The starting design is a nanobody that, as modelled, lays its CDR2 and neighbouring framework against the helices and strands of a response regulator from Desulfobulbaceae, with CDR1 and CDR3 adding contacts alongside. Structures and binding outcomes here all come from computation, and none is measured.

Target sequence: MLKILVVDDDAANCLLLRAHLENYGKSEIADNGEEALEAVKHSLDIGEPYDLICLDIMMPMMDGNETLRNIRDMEEDAKNSGISQSPSKIIMTTALGDIKTVFESYDNLCDAYLQKPIKKAALLKALVELKLIHNANKPQTK

Starting nanobody: QVQLVETGGGLVQPGGSLRLSCTASGFTFYNYDTTWYRQAPGKQRELVAVIFAFDLGTNYTDSVRGRFTISRDNTKNMVYLQMNSLKPEDTAVYYCNVPRLGSWGQGTQVTVSS

Here is the predicted structure of the unmutated complex.
């Protein structure tokens, strides 16, 4: 069962993602970047890192790109302190109008992008491609 | 060893259509986000469209939404930009780009003129 963090300032998006993920893990919610950083720091401090972080790009104050950079910095600091762990898989979620923001500071730190509204099939496909869940009916063609 | 090559540009009348192609060597498009940019003479390069890794979605700038379609053929390892209802303001050199790899093609000229 996955340890999941959903970060989005829109509660409806958080509930949608939690519902899509309910059979794969327990989703914790942060409604801004600062709460997300506090959650990630706590998870690293107790030795229970998140497996998956779904991170909205357009958030007030601290946007998703800044949040992403800070998360990766925390993970690198934990690794350098001798804590052996794999980095979280991070899926950025983006809306129709976000395309310029996505590529304005593209820094190769996230693992995938999903376009809102997030469809369950697309999210689960991303999880399979990122090797977070096993496809019981392994694709034979695509 | 990563290379991108754009083809399919040309001269077309307003209202016409073109399909641009981007071919790659050294990597598989499926695993990467791929973008199209364009640059008109004397203007900054501007983002046109993106297709996300793993076929997870596409997005467009407002000026081309509904007229242009980005797609990927994973069997041929190619990315396309289908451009319909072309306007003179679409005249530019078009580039495909894979941001994660920092890879750009040399570009293909599209000219929309009577």
């Amino acid at each position: 069962m996955l340890k999941i963090l959903v970060v989005d300032d829109d509660a409806a998006n958080c509930l949608l993602l939690r519902a899509h993920l309910e059979n794969y893990g327990k989703s914790e919610i942060a409604d801004n970047g600062e709460e997300a950083l506090e959650a990630v720091k706590h998870s690293l401090d107790i030795g229970e890192p998140y497996d998956l972080i779904c991170l909205d790009i357009m958030m007030p104050m601290m946007d998703g790109n800044e949040t992403l950079r800070n998360i990766r910095d925390m993970e690198e600091d934990a690794k350098n302190s001798g804590i052996s762990q794999s980095p979280s898989k991070i899926i950025m979620t983006t809306a129709l109008g976000d395309i310029k923001t996505v590529f304005e500071s593209y820094d190769n730190l996230c693992d995938a992008y999903l376009q809102k509204p997030i469809k369950k099939a697309a999210l689960l496909k991303a999880l399979v491609e990122l090797k977070l869940i096993h496809n019981a009916n392994k694709p034979q063609t695509k | 060893q990563v290379q991108l090559v754009e083809t399919g540009g040309g001269l077309v009348q307003p209202g016409g259509s073109l399909r641009l192609s981007c071919t790659a060597s050294g990597f598989t498009f499926y695993n990467y986000d791929t973008t199209w940019y364009r640059q008109a003479p004397g203007k900054q390069r501007e983002l046109v469209a993106v297709i996300f890794a793993f076929d997870l979605g596409t997005n467009y700038t407002d000026s081309v939404r509904g007229r242009f379609t980005i797609s990927r053929d994973n069997t041929k390892n190619m990315v396309y930009l289908q451009m319909n209802s072309l306007k003179p303001e679409d005249t530019a050199v078009y580039y495909c780009n894979v941001p994660r790899l920092g890879s750009w093609g040399q570009g293909t000229q599209v000219t929309v003129s009577s």

Numbering runs sequentially along each chain, without an antibody scheme. The binder's Thr35, Leu47 and Val50 cover a hydrophobic helical patch formed by the target's Ile99 and Phe103. Its Phe52 lies against the target strands at Thr94 and Tyr113, while the backbones of its Phe54 and Thr58 hydrogen-bond to the target's Lys125 and Gln115, respectively. Each step makes a replacement in the parent sequence, meaning the best design so far, and is judged against it.

Step 1 is p.Arg100Ser, in CDR3. The arginine rests against Tyr106 and Asn108 in a target loop, hydrogen-bonding to Asn108 and to the backbone of Cys110. If this replacement were made, binding would be expected to be severely compromised. The variant cannot be placed reliably on the target, so its contacts are unknown. Serine is uncharged and may be too short to reach along this loop. The parent sequence stays.

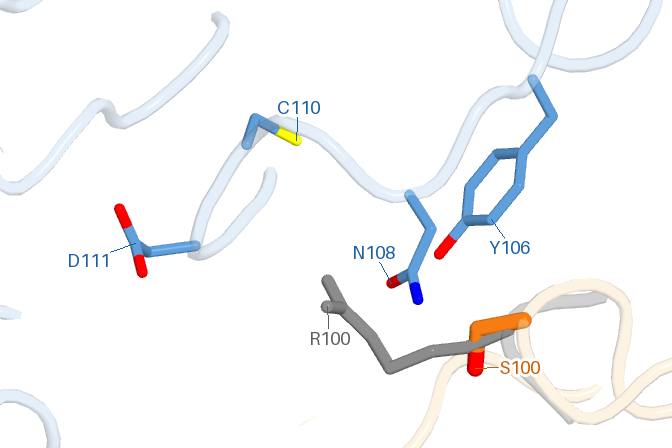
Close-up of p.Arg100Ser, overlaid on the parent's pose, with the old side chain gray, the new one orange and the target's Tyr106, Asn108, Cys110 and Asp111 blue. These views use one predicted model apiece and draw its polar contacts as dashes; the discussion ignores those that don't recur across predictions.

Step 2, p.Tyr30Lys, changes a CDR1 tyrosine that lies against Glu129 on a target helix and hydrogen-bonds to it. The variant is predicted to bind far less avidly than the parent sequence, and is set aside. No dependable binding position emerges. Lysine might seem a natural partner for glutamate, but its charge apparently cannot stand in for a rigid ring tipped with a hydroxyl.

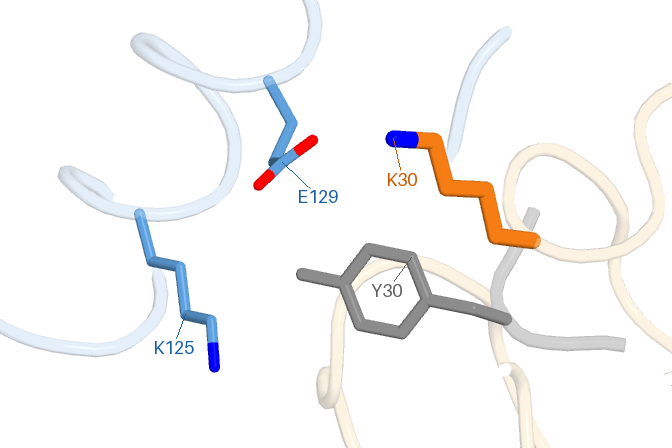
The p.Tyr30Lys replacement with the target's Lys125 and Glu129.

Step 3 brings p.Asp33Ser to CDR1, where the aspartate hydrogen-bonds to the target's Tyr106 and touches Tyr113. With serine in place, the binder is predicted to hold the target more loosely, so the parent sequence is unchanged. Ser33 touches the target's Phe103 instead of either tyrosine. Meanwhile the binder's Arg100 trades its hydrogen bond to Asn108 for a salt bridge with Asp111. A carboxylate is a strong acceptor for a tyrosine hydroxyl, and the new contacts seem not to repay the loss of that pairing.

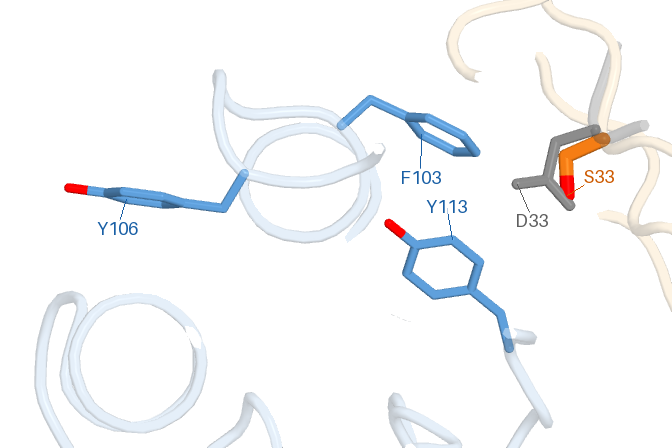
The p.Asp33Ser replacement with the target's Phe103, Tyr106 and Tyr113.

Step 4 is p.Pro99Ile. This CDR3 proline nestles against the target's aromatic Phe103 and Tyr106. Were isoleucine put there, predicted binding would suffer badly, and the proline is kept. The model finds no convincing arrangement for the complex. Both residues are nonpolar, so the likelier difference is shape: proline restrains the backbone and presents a compact ring, whereas isoleucine is branched and leaves the loop freer.

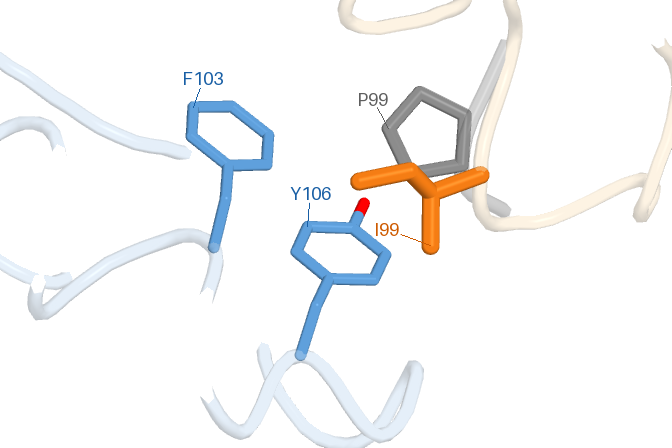
The p.Pro99Ile variant overlaid on the parent's pose, with the target's Phe103 and Tyr106.

Step 5, p.Asn59Leu, alters a CDR2 asparagine that hydrogen-bonds to the target's Gln115 and to the backbone of Ala95 and Leu96, while touching Leu96, Ile99 and Gln115. This variant is expected to bind much less avidly than the parent sequence, and is dropped. Its position on the target is uncertain. Leucine is close to asparagine in size, but its side chain cannot hydrogen-bond, so it would presumably cover polar target groups without satisfying them.

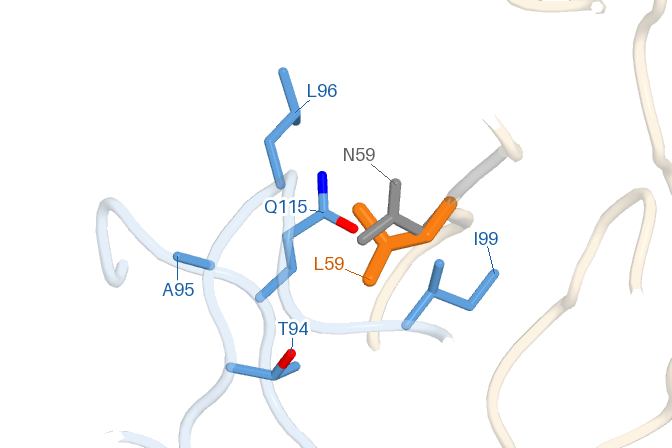
The p.Asn59Leu variant overlaid on the parent's pose, with the target's Thr94, Ala95, Leu96, Ile99 and Gln115.

Step 6 makes p.Phe29Leu in CDR1, at a residue with no persistent contact with the target. Once leucine is in place, the binder is expected to bind more tightly, and this variant becomes the parent sequence. Leu29 makes no lasting contact either, so the contacts do not explain the gain. A smaller side chain might let CDR1 settle differently, but that is conjecture.

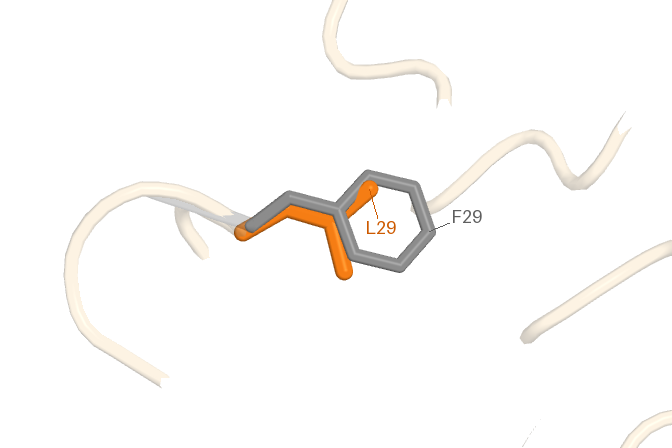
The p.Phe29Leu replacement, with no target residue near enough to draw.

Step 7 applies p.Arg100Ser to the new parent sequence. Here the arginine touches the target's Asn108, bonds to it through the binder's backbone, and hydrogen-bonds to the backbone of Cys110. If serine were substituted, computed binding would be greatly weakened, so arginine stays. Again no trustworthy complex emerges, which suggests that Leu29 does not relieve the need for a long side chain at this position.

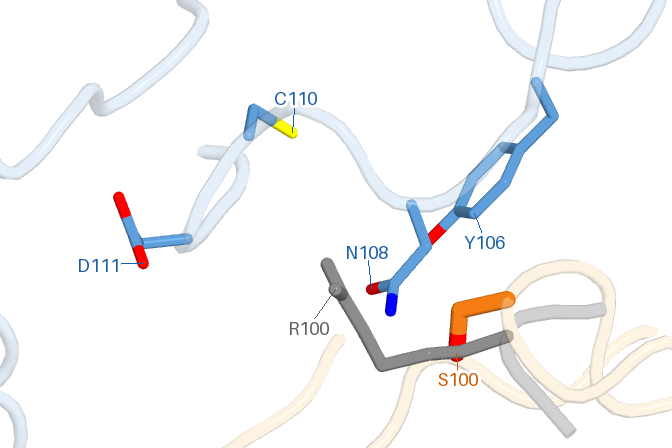
The p.Arg100Ser replacement in the Leu29 background, with the target's Tyr106, Asn108, Cys110 and Asp111.

Step 8, p.Arg100Asn, replaces the same arginine, with the same links to the target's Asn108 and Cys110. The variant is predicted to bind less avidly than the parent sequence, and is not carried forward. Asn100 touches and hydrogen-bonds to both Tyr106 and Asn108 and keeps the backbone bond to Asn108, but loses Cys110. Added hydrogen bonds therefore do not guarantee a better prediction. What asparagine lacks, like serine, may be reach or positive charge, given the target's acidic Asp111 nearby.

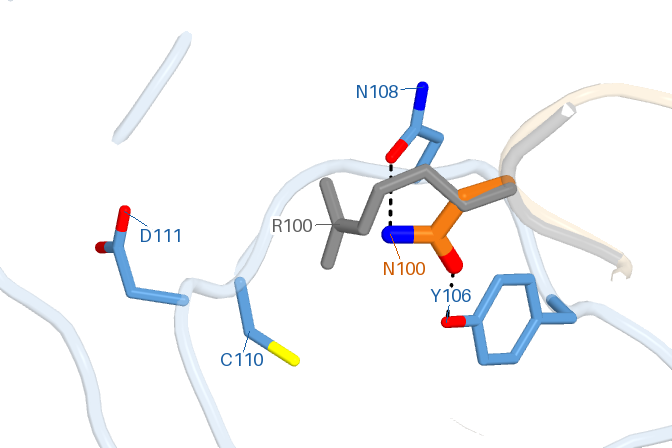
The p.Arg100Asn replacement with the target's Tyr106, Asn108, Cys110 and Asp111.

Step 9 introduces p.Ala53Lys in CDR2, where the alanine has no consistent contact with the target. With lysine there, the binder is predicted to grip more tightly, and the replacement joins Leu29 in the parent sequence. Lys53 hydrogen-bonds to the backbone of the target's Asp111 and lies against Ala112 in the adjoining strand. Elsewhere, the binder's Asn59 regains its contact and hydrogen bond with Gln115 but loses its bond to Ala95, and Asp33 leaves Tyr113. The gain plausibly comes from a long side chain reaching surface that alanine cannot. No salt bridge with Asp111 is seen for the lysine.

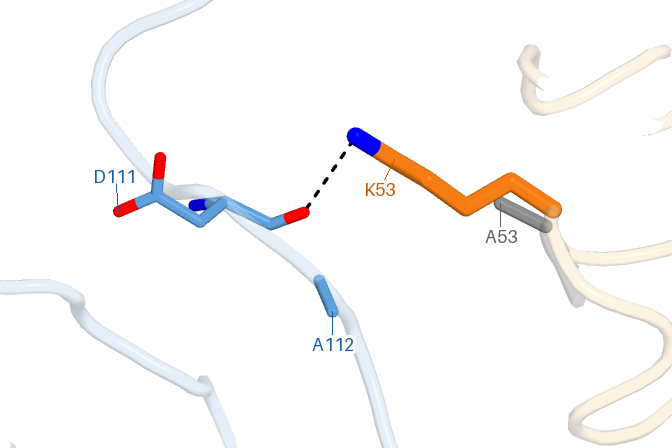
The p.Ala53Lys replacement with the target's Asp111 and Ala112.

Step 10 is p.Tyr30Met, at the tyrosine that still leans on and hydrogen-bonds to the target's Glu129. If methionine took its place, predicted binding would be compromised, and the parent sequence stands. Met30 keeps no regular hold on the target, and the binder's Arg100 loses its backbone bond to Asn108. Together with the lysine variant, this suggests that a flexible chain, charged or not, is a poor substitute for the ring and its hydroxyl.

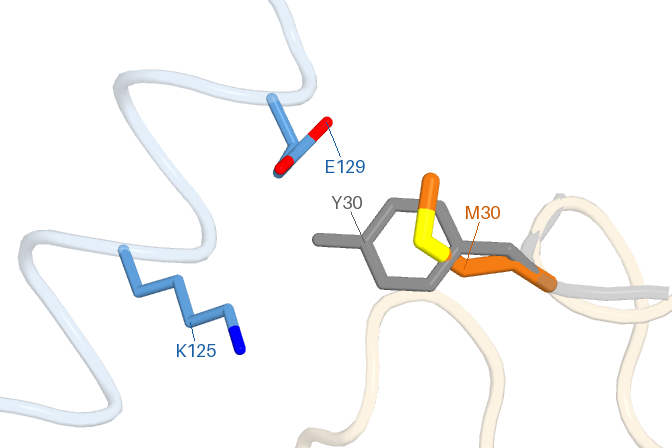
The p.Tyr30Met replacement with the target's Lys125 and Glu129.

Step 11, p.Phe52Trp, changes a CDR2 ring that now sits against the target's Phe103, Tyr113 and Gln115. The variant is predicted to bind more avidly than the parent sequence, and takes over that role. Trp52 keeps those contacts, extends to Ile99 and Val102, and hydrogen-bonds to Gln115. The larger indole appears to fill the space between helix and strand more completely, while its NH offers a donor that phenylalanine lacks.

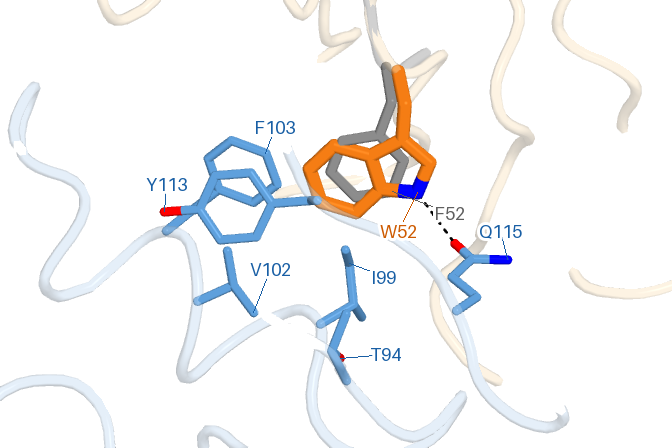
The p.Phe52Trp replacement with the target's Thr94, Ile99, Val102, Phe103, Tyr113 and Gln115.

Step 12 makes p.Asp33Gly, at the aspartate whose remaining contact is its hydrogen bond to the target's Tyr106. Once glycine is substituted, the binder is expected to bind far more loosely, so aspartate is retained. The variant has no well-defined placement on the target. As with serine, the carboxylate's bond to Tyr106 is forfeited, and glycine may also make the backbone too flexible.

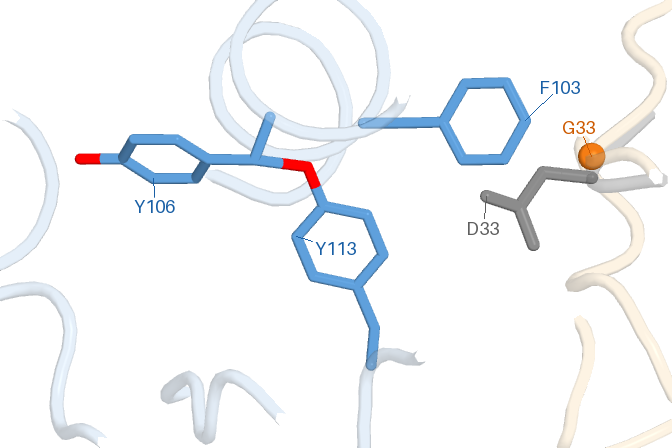
The p.Asp33Gly replacement with the target's Phe103, Tyr106 and Tyr113.

Step 13 is p.Arg100Lys. In the current parent sequence, the arginine simply rests against the target's Asn108. If lysine replaced it, binding would be expected to stay about the same, and the parent sequence is left as it is. Lys100 also touches Asn108 and adds a backbone hydrogen bond to it, while the binder's Trp52 loses touch with Ile99. Set beside serine and asparagine, this suggests that a long, positive side chain matters more than arginine's particular head group, though these variants cannot separate length from charge.

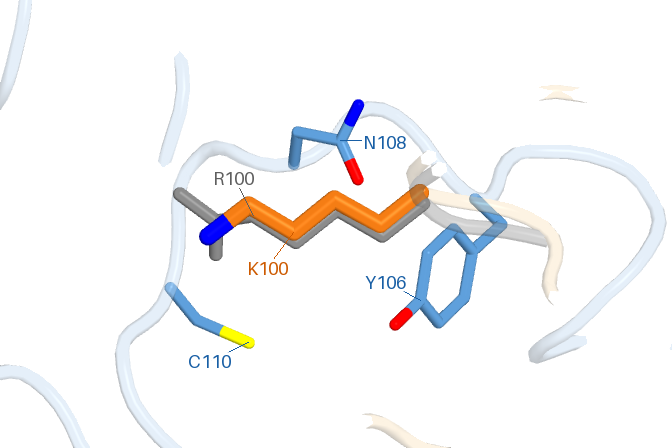
The p.Arg100Lys replacement with the target's Tyr106, Asn108 and Cys110.

Step 14, p.Leu56Gly, concerns a CDR2 leucine seated between the target's strand residue Leu114 and its helix residues Ala122, Lys125 and Ala126. The variant is expected to bind far less avidly than the parent sequence, and is discarded. Gly56 makes no stable contact, and the interface shifts. The binder's Tyr30 lets go of Glu129, which forms a salt bridge with Lys53 instead. Trp52 exchanges Ile99 for Thr94, and Phe54 meets Leu114. The leucine seems to be a hydrophobic anchor that also keeps the surrounding contacts aligned.

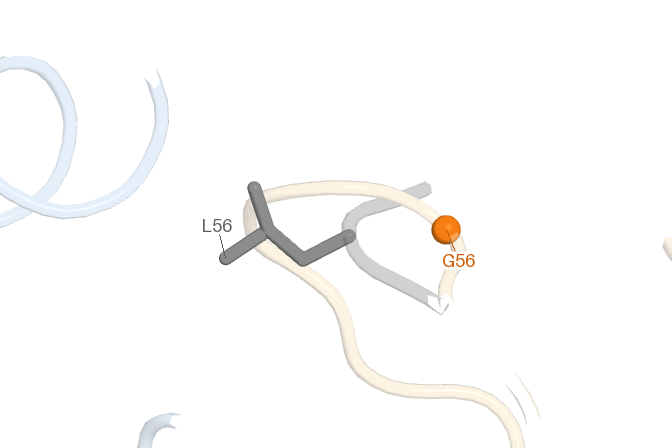
The p.Leu56Gly replacement, with the parent binder overlaid on the new pose and no target residue near enough to draw.

Step 15 puts p.Leu56Met at that same leucine, among the target's Leu114, Ala122, Lys125 and Ala126. With methionine there, the binder is predicted to bind more loosely, and leucine stays. Met56 keeps Leu114, Lys125 and Ala126 but misses Ala122, and the binder's Trp52 again loses Ile99. The penalty is milder than with glycine, so nonpolar bulk probably helps, with leucine's branched shape fitting better than a straight, flexible chain.

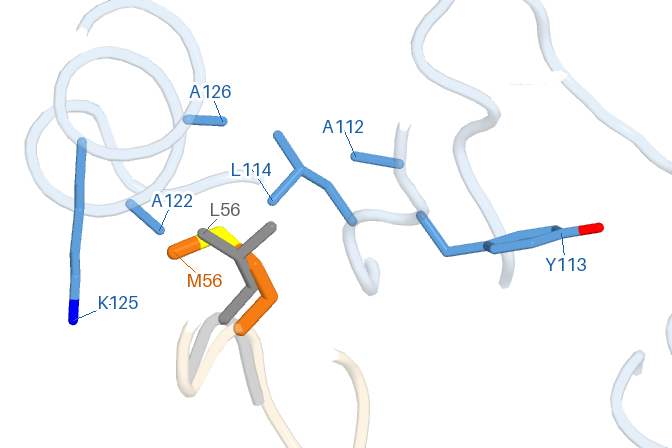
The p.Leu56Met replacement with the target's Ala112, Tyr113, Leu114, Ala122, Lys125 and Ala126.

The best design overall is p.Phe29Leu+p.Phe52Trp+p.Ala53Lys. Its interface is modelled with confidence, and it is predicted to bind far better than the starting nanobody.

Final nanobody: QVQLVETGGGLVQPGGSLRLSCTASGFTLYNYDTTWYRQAPGKQRELVAVIWKFDLGTNYTDSVRGRFTISRDNTKNMVYLQMNSLKPEDTAVYYCNVPRLGSWGQGTQVTVSS

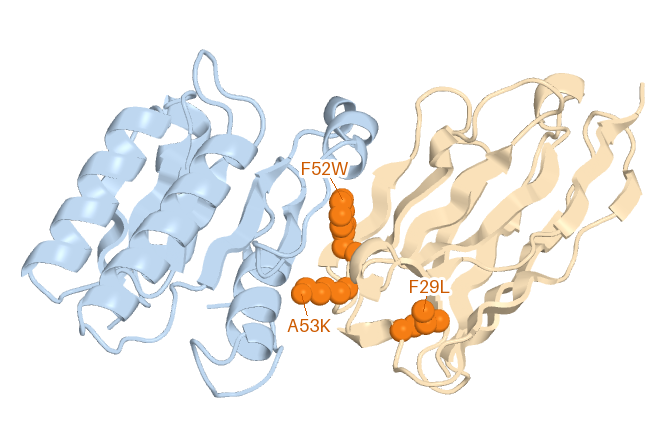
The whole final complex, with the target pale blue, the binder pale orange and the side chains that differ from the start as orange spheres.

Against this target, the predictions favor a hydrophobic centre in CDR2. Binder position 52 does best with tryptophan, spanning the target's Ile99, Val102, Phe103 and Tyr113 and bonding to Gln115, and position 56 with a branched leucine between Leu114 and the helix carrying Ala122 and Ala126. A compact proline at binder position 99 suits Phe103 and Tyr106. The binder's Thr35, Leu47 and Val50 stay on the hydrophobic patch, though no step tests them.

Around that centre, the predictions favor specific polar partners on the binder: Tyr30 for the target's Glu129, Asp33 for Tyr106, Lys53 for the backbone of Asp111, Asn59 for Gln115 and the backbone of Leu96, and arginine or lysine at position 100 beside Asn108. They also prefer leucine to phenylalanine at position 29, for no visible reason. They advise against shrinking positions 33, 56 or 100, exchanging Tyr30 for a flexible chain, swapping Pro99 for isoleucine, or putting a nonpolar side chain in place of Asn59.